# Mutating a nanobody against DNA polymerase III subunit gamma/tau

The target is DNA polymerase III subunit gamma/tau from Prolixibacteraceae.

Target sequence: MGAIKDFTPEALKMKWEEFVERLNDRPNLQSTLSHLPKLGDDYHLILDIDNSVQDDLINTIKPELVSWLRRELENSKIQLATNITEVEKEKIIYSDSEKYMEMLKKNPELEKLKQVFKLDFE

Starting nanobody, numbered sequentially along the chain: QVQLAESGGGLVQPGGSLRLSCSASGGAFFIYDMGWYRQAPGKQRELVASIKATRDGKTNYADSVKGRFTISRDNVEKRVYLEMNNLKPEDTAVYYCNADLFGREYWGQGTQVTVSS

This is the structural model for those sequences.
């Protein structure tokens, strides 16, 4: 059972970056950990990530990372969770009708072609 | 977090060879510096060989084993090895596998190596 000391954002940054420096020959994992987590309630750290592949990478070293932070920041309550933030932005699921309407928004010249053909038939 | 298990010890004649193996589980093996230590009865545990976590795998050896022992690691199989050649009675000891990350060390339970006629 370890200490529970408050720490500054600067101390968290320093210790996080020291750990990540060890990963310099593991570029995918280092890139996944390239930004600092947010500090939530009760020393819960939340790292925003892009997808489940990155989450899998973090899980390979998460026990070591959390143990490092707890020891160096003298706070046994530190935990790390991930938040996948890009799923909805990359998810585009349309029916055929919705795809057509999306195309019309991007290319209004399709509507002009319809009007040209109709004008000649009066 | 990481758990270590040694194997390959035994009784061997002077001049003989043994290969020790250490398997790792429960952690991210690739991030740990690995090593072999030994302890003879009545003596302090001493470093035998170490190998860094980096891809170049820099090694270090005790003077007493240099040229006779070779440490290597396999990050895919999560194993570290100690190839011991030209064994001498002075090499008789319990050999321990060690994993080190920022000064946090993990140890196996050890494997006995006995070099005797």

All structures and binding effects described here are predicted by computation, and none has been measured.

## 1. G27A and F102M

What happens when the binder takes G27A in CDR1 and F102M in CDR3? Predicted affinity increases greatly over the starting design, and both mutations are carried forward.

Binder F102 lies against target F19, R22 and W68, with a backbone hydrogen bond to R71. Methionine gives up that bond but keeps the packing and reaches target E18, perhaps because a flexible chain follows this surface better than a ring. Position 27 only trades a glancing contact with target E64 for one with T60, while neighboring CDR1 contacts rearrange. Neither mutation can be credited alone.

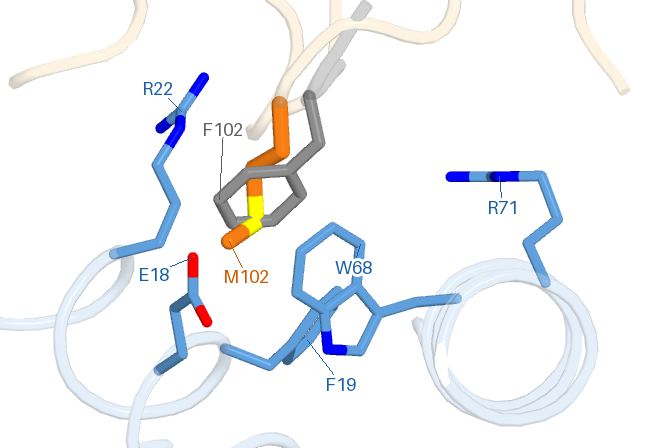
F102M, with the old side chain in gray, the new one in orange, and target E18, F19, R22, W68 and R71 in blue. Each close-up shows one of several predicted models, with close polar atoms joined by dashes; the text follows the consensus of the predictions, so the two can differ.

## 2. F30E and R55W

How does the binder fare with F30E in CDR1 and R55W in CDR2? Its predicted affinity is far lower than that of the running best.

Binder F30 rests on target R26, L29, T60 and I61, and binder R55 on target D25. The mutant cannot be placed reliably on the target. Putting a charge against a largely nonpolar patch is a plausible cost, though the bulky tryptophan may also contribute.

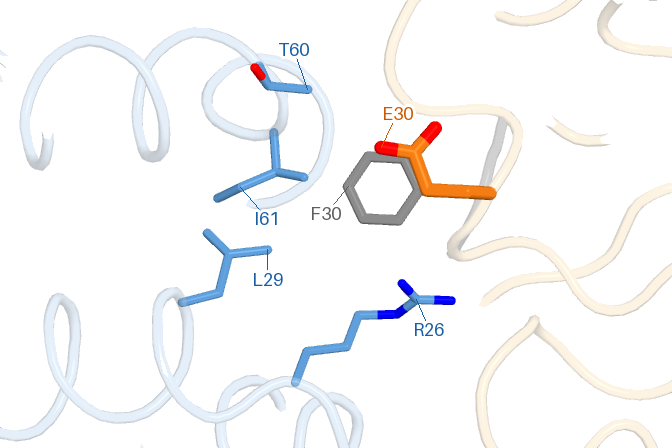
F30E laid onto the earlier pose, beside target R26, L29, T60 and I61.

## 3. R104Y

What does R104Y, an exchange of charge for an aromatic ring in CDR3, do? It is predicted to be beneficial and joins the running best.

The arginine only grazes target R71, another positive residue. Tyrosine settles against target W68, R71 and E72 and hydrogen-bonds to E72, while binder Y106 gains a hydrogen bond to R71. A neutral ring with a polar tip seems to suit this mixture of aromatic and charged side chains.

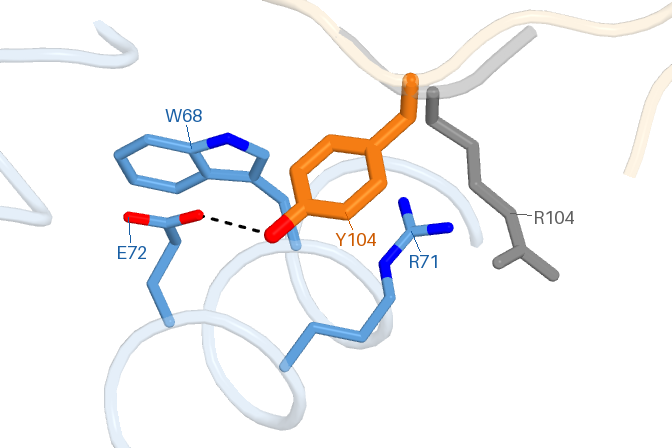
R104Y with target W68, R71 and E72.

## 4. D33L and L101F

Where do D33L in CDR1 and L101F in CDR3 take the design? The pair is computed to be strongly unfavorable.

In the running best, binder D33 forms a salt bridge with target R22, and binder L101 lies against target R22 and E64. Leucine cannot make that salt bridge, and phenylalanine may be too bulky at 101. With no dependable model of the mutant complex, both explanations remain inferences.

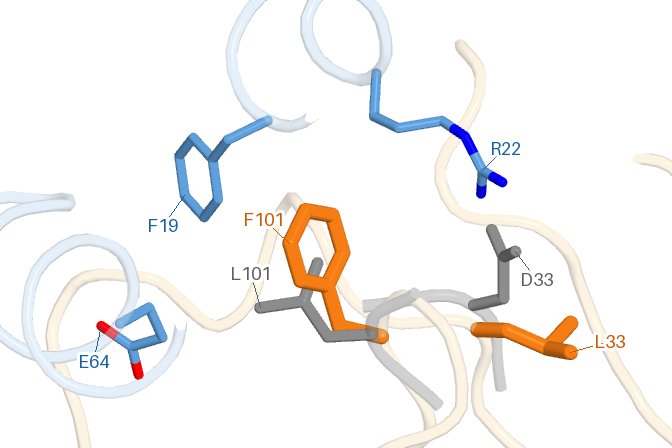
L101F and D33L with target F19, R22 and E64.

## 5. M102R

What if CDR3 gains a positive charge through M102R? Predicted affinity decreases sharply, so methionine stays.

M102 covers target E18, F19, R22 and W68, whereas the mutant finds no convincing bound arrangement. Although arginine could in principle pair with E18, its charge probably sits poorly against the aromatic rings and beside R22.

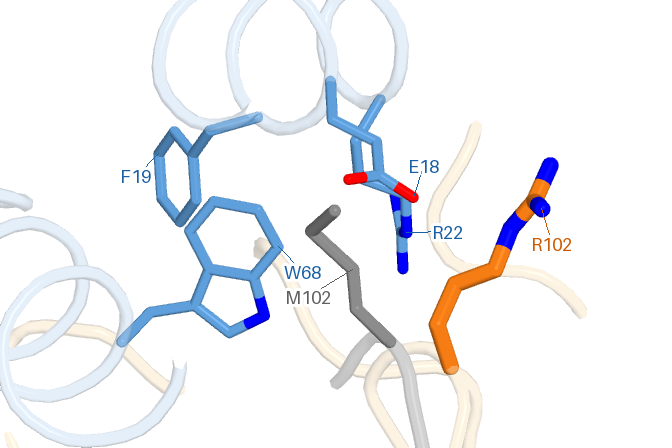
M102R laid onto the earlier pose, among target E18, F19, R22 and W68.

## 6. D100Q

Does it matter if D100Q removes a negative charge from CDR3? The mutation is predicted to be highly deleterious.

Binder D100 scarcely meets target R22, and the mutant's placement is uncertain, so direct contacts do not explain the loss. The aspartate might support the loop's shape or complement the arginine's charge from a distance.

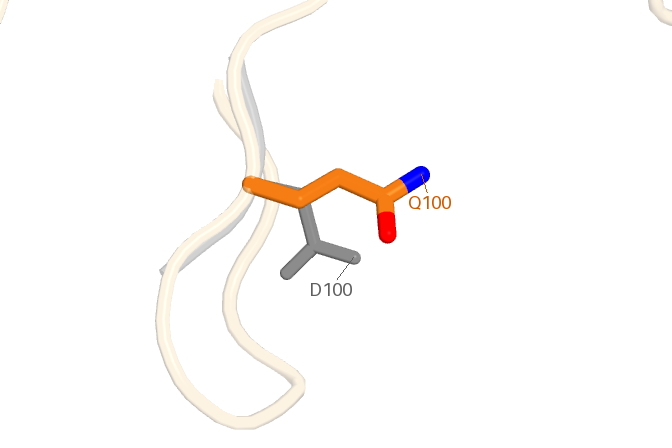
D100Q laid onto the earlier pose, with no target residue close enough to draw.

## 7. A53W

How does CDR2 respond to the much larger side chain of A53W? Predicted affinity is higher, and this mutant becomes the running best.

Alanine offers only a backbone hydrogen bond to target R26. Tryptophan instead spreads across target R22, L23, D25 and R26. Its broad ring can cover both leucine and the nonpolar stems of charged residues, which probably outweighs the backbone bonds to R26 lost here and at binder F30.

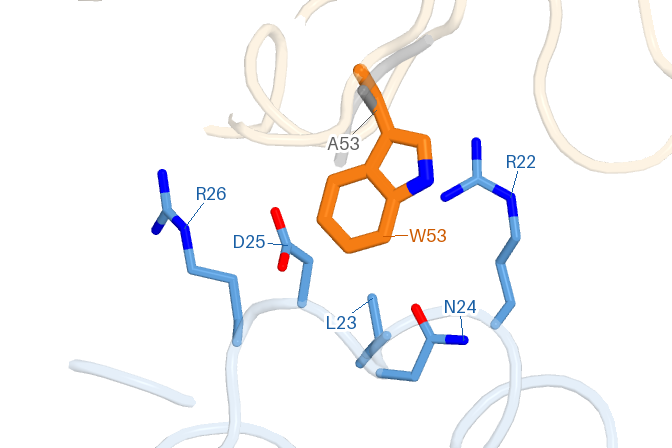
A53W with target R22, L23, N24, D25 and R26.

## 8. D33W

What does tryptophan do in CDR1, as D33W? In the predictions, this mutant scores far below the running best.

The salt bridge to target R22 disappears, W33 makes no lasting contact, and the binder adopts a different pose. This suggests that the charge pair helps position the binder, although the added bulk could also displace it.

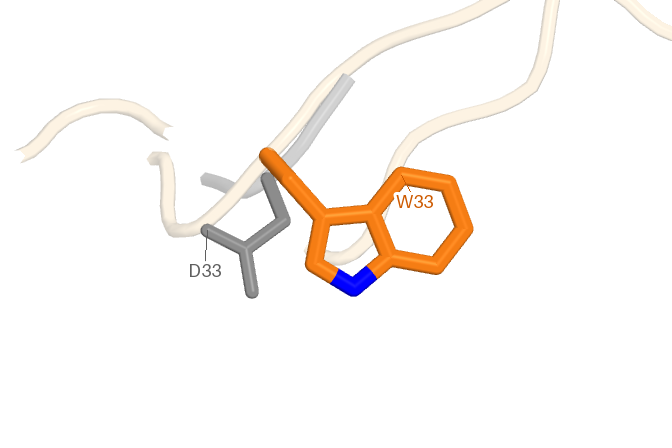
D33W with the old binder laid onto the new pose and no target residue close enough to draw.

## 9. A28R and Y32K

What follows when A28R and Y32K add positive charges to CDR1? Predicted affinity is much lower, and neither is kept.

Binder A28 fits against target I61 and E64, its backbone bonded to that of T60. Binder Y32 both leans on E64 and hydrogen-bonds to it. Positive charges might look attractive near this glutamate, yet no reliable complex emerges. Arginine may crowd the close backbone approach, or lysine may fail to replace the ring.

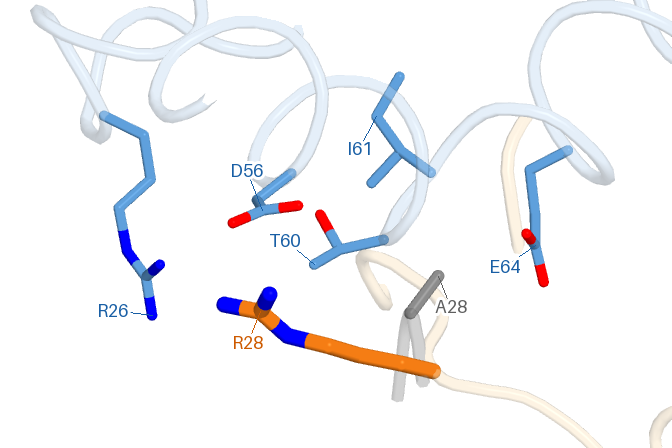
A28R laid onto the earlier pose, near target R26, D56, T60, I61 and E64.

## 10. M102P

How does the design change when M102P puts a rigid residue in CDR3? The mutation is computed to be very unfavorable.

Methionine's contacts with target E18, F19, R22 and W68 vanish, and in an altered pose proline merely brushes R71. Proline has little reach and restricts the backbone, either of which could unseat the loop.

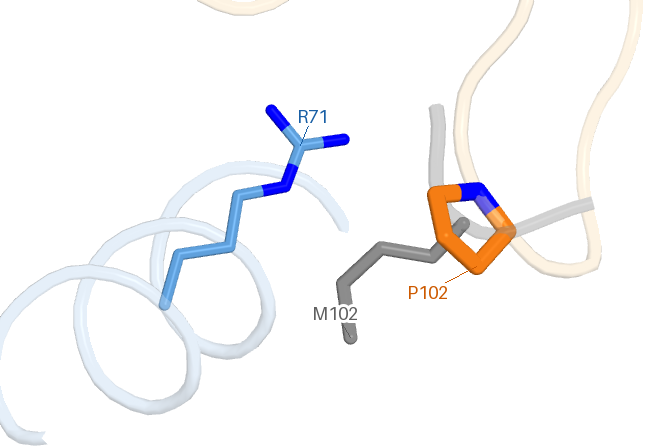
M102P near target R71, with the old binder laid onto the new pose.

## 11. F30W and T54S

What comes of pairing F30W in CDR1 with T54S in CDR2? Predicted affinity decreases, leaving the running best unchanged.

The larger ring at 30 keeps target R26 but leaves I61 for L23 and L29. Meanwhile, binder I31 and W53 both lose target L23, and W53 also loses R26, so W30 may be competing with its neighbors. Serine at 54 retains little of threonine's contact with target D25, another possible cost.

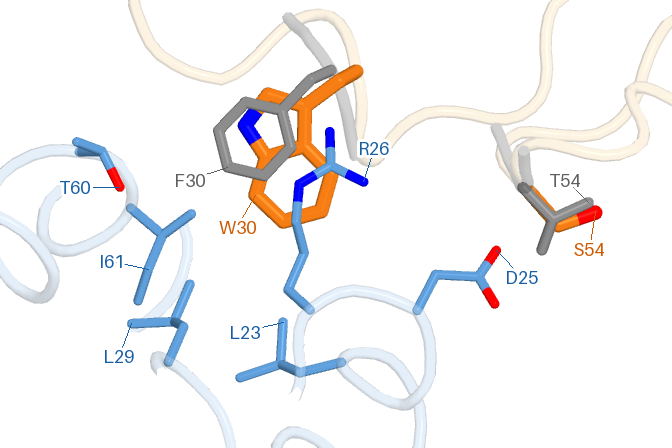
F30W and T54S with target L23, D25, R26, L29, T60 and I61.

## 12. Y106H

What is the effect of Y106H, a change of ring at the end of CDR3? It is predicted to be strongly deleterious.

Tyrosine hydrogen-bonds to target R71, while the shorter histidine holds no consistent contact. The loop gains some contacts elsewhere, but binder M102 loses target E18, and binder Y104 loses target W68 and its bond to E72. Y106 therefore appears to help align the rest of CDR3.

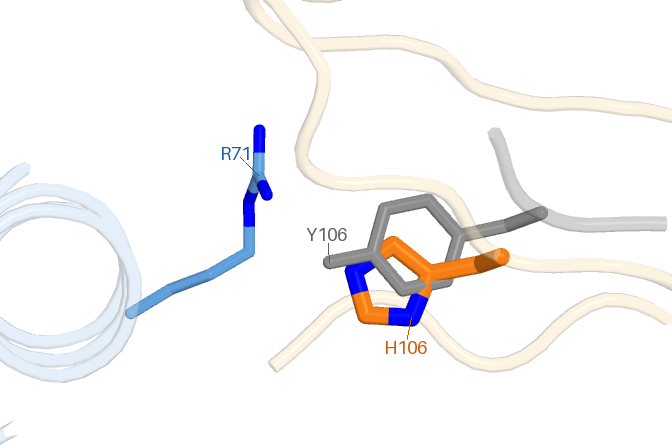
Y106H with target R71.

## 13. I31F and D100I

How do I31F in CDR1 and D100I in CDR3 perform together? The modelled mutant scores far below the running best.

Binder I31 touches target L23 and I61 and bonds through its backbone to R22, which binder D100 only skims. The mutant has no trustworthy pose to compare. The D100Q result makes losing the aspartate a plausible cause, but a cost from phenylalanine cannot be excluded.

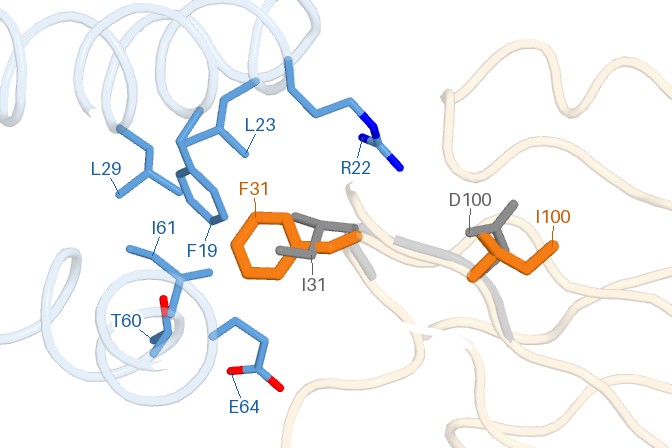
I31F and D100I laid onto the earlier pose, with target residues including R22, L23 and I61.

## 14. I31L

Does moving a side-chain branch in CDR1, through I31L, make a difference? Predicted affinity is lower with leucine.

The backbone bond to target R22 and the packing against I61 survive, but contact with target L23 is lost. Since the two side chains are alike in size and greasiness, isoleucine's shape is probably what lets it span L23 and I61.

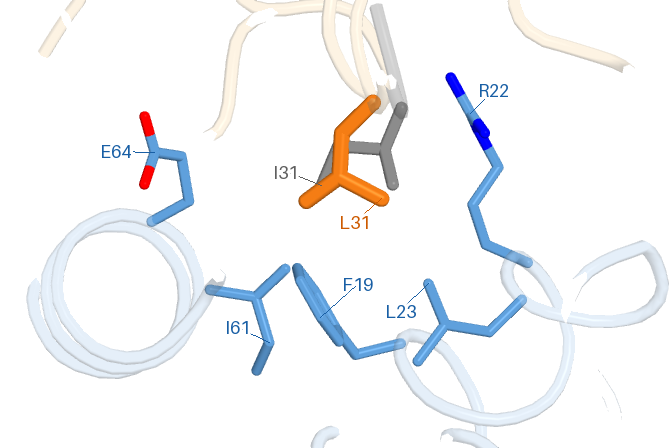
I31L with target F19, R22, L23, I61 and E64.

## 15. Y104W

What happens when Y104W enlarges a ring in CDR3? The change is computed to be unfavorable, and tyrosine remains.

Both residues lie against target W68 and R71 and hydrogen-bond to E72. The contacts do not explain the difference, though they show that the larger ring gains no new partner.

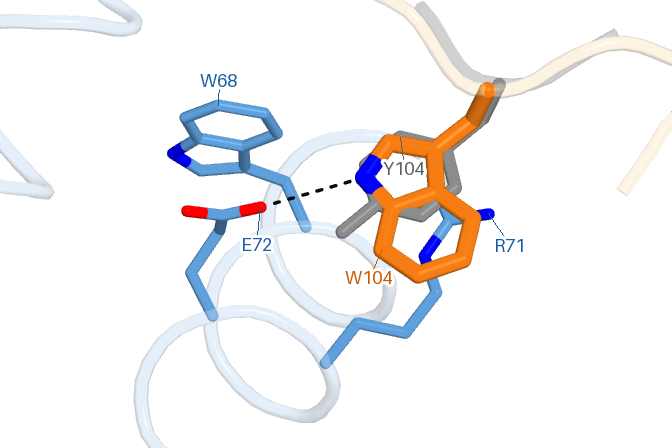
Y104W with target W68, R71 and E72.

## 16. L101Y

How does L101Y in CDR3 compare with the running best? Predicted affinity decreases by a wide margin.

Leucine nestles against target R22 and E64, while the tyrosine mutant cannot be positioned with confidence. The space may be too tight for an aromatic ring, which would also fit the earlier mutant containing L101F.

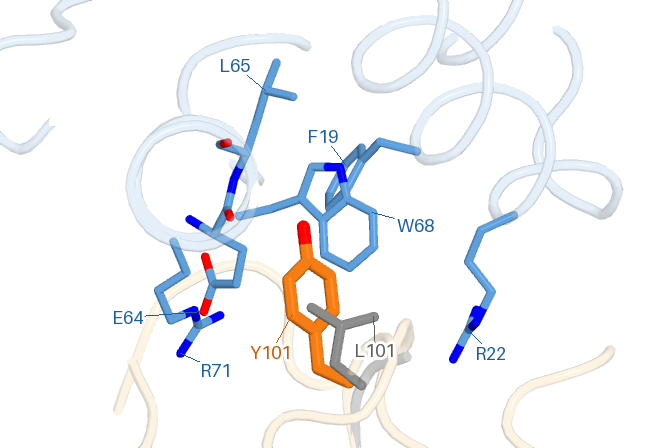
L101Y laid onto the earlier pose, among target F19, R22, E64, L65, W68 and R71.

## 17. W53D

What if W53D places a small acid in CDR2? Predicted affinity is far lower, so tryptophan is retained.

W53 covers target R22, L23, D25 and R26, and without it the model settles on no clear pose. Aspartate might be drawn to the arginines, but it offers much less surface and could be repelled by D25.

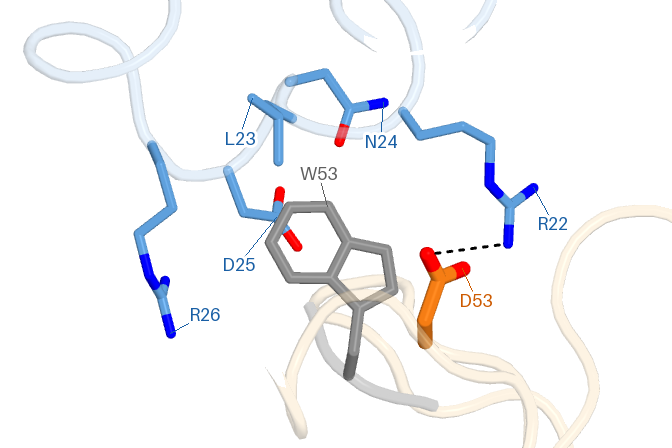
W53D with target R22, L23, N24, D25 and R26.

## 18. I31Y

What does a polar aromatic residue bring to CDR1 in I31Y? The mutation is predicted to be deleterious.

Tyrosine keeps isoleucine's contacts, adds target R26, L29 and T60, and hydrogen-bonds to T60. However, binder A28 and F30 lose target I61, and binder Y106 loses its bond to target R71. The gains seem to be outweighed by the disturbance to other binder residues.

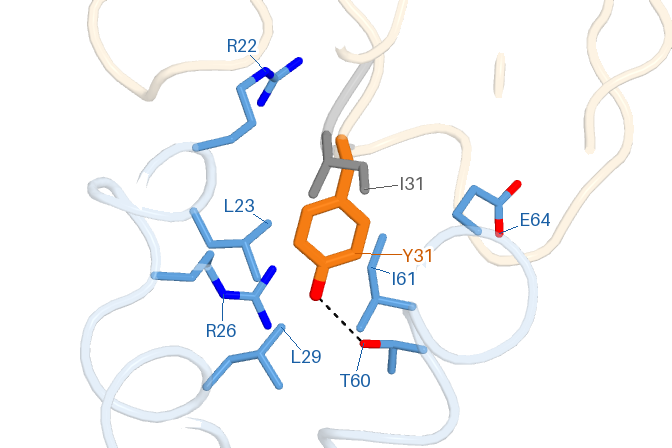
I31Y with target R22, L23, R26, L29, T60, I61 and E64.

## 19. D33Q and L101M

What results from combining D33Q in CDR1 with L101M in CDR3? The pair is computed to be highly unfavorable and is not kept.

Neutral glutamine reduces the salt bridge with target R22 to a faint contact, and methionine keeps R22 but trades target E64 for F19. New hydrogen bonds to R22 appear elsewhere, while binder I31 and W53 lose target L23. The missing charge pair is a likely cost, consistent with the other D33 mutants, but its share is not isolated.

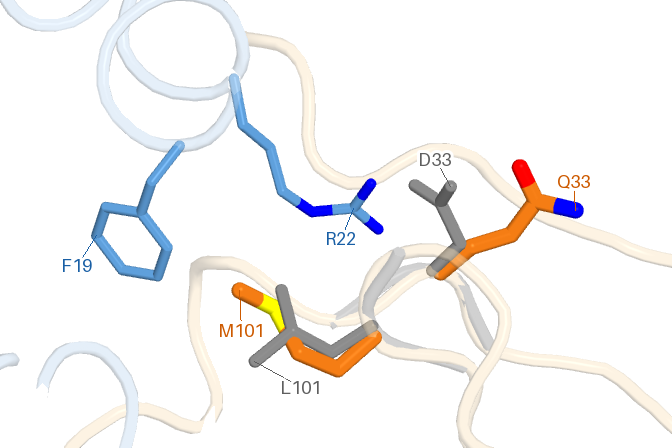
L101M and D33Q near target F19 and R22, with the old binder laid onto the new pose.

## The resulting design

The overall best design carries G27A, A53W, F102M and R104Y. Its predicted affinity is far higher than the starting nanobody's, and its interface is modelled with confidence.

Final sequence: QVQLAESGGGLVQPGGSLRLSCSASGAAFFIYDMGWYRQAPGKQRELVASIKWTRDGKTNYADSVKGRFTISRDNVEKRVYLEMNNLKPEDTAVYYCNADLMGYEYWGQGTQVTVSS

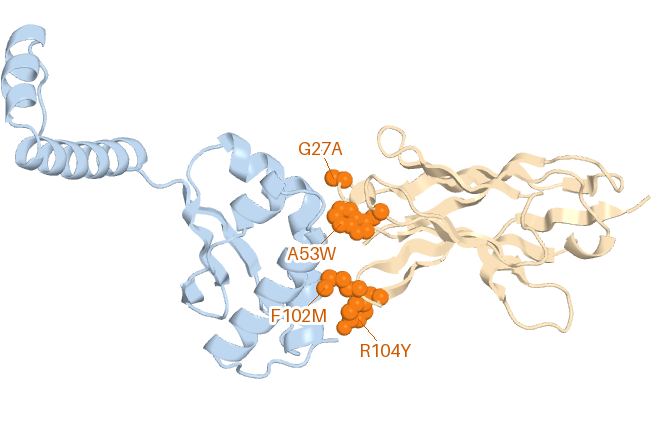
The whole final complex, with the target in pale blue, the binder in pale orange and the mutated side chains as orange spheres.

## What this target wants from a binder

Around target R22, the predictions favor an acid at binder position 33 for the salt bridge, a broad ring at 53, leucine at 101, and a flexible nonpolar methionine at 102 that also reaches target F19 and W68.

Across target L23, R26, I61 and E64, they favor a closely fitted CDR1, with small A28, aromatic F30, branched I31 and hydrogen-bonding Y32. Near target R71 and E72, they favor binder tyrosines at 104 and 106. Binder D100 appears worth keeping despite its minimal contact.

The predictions argue against removing the acids at 33 and 100, putting charges at the packing positions 30, 53 and 102, placing proline at 102, and enlarging 30, 31, 101 or 104, although the evidence at 30 comes only from paired mutations. Extra bulk is favored at 53, where it covers more of the target while leaving its neighbors' packing intact.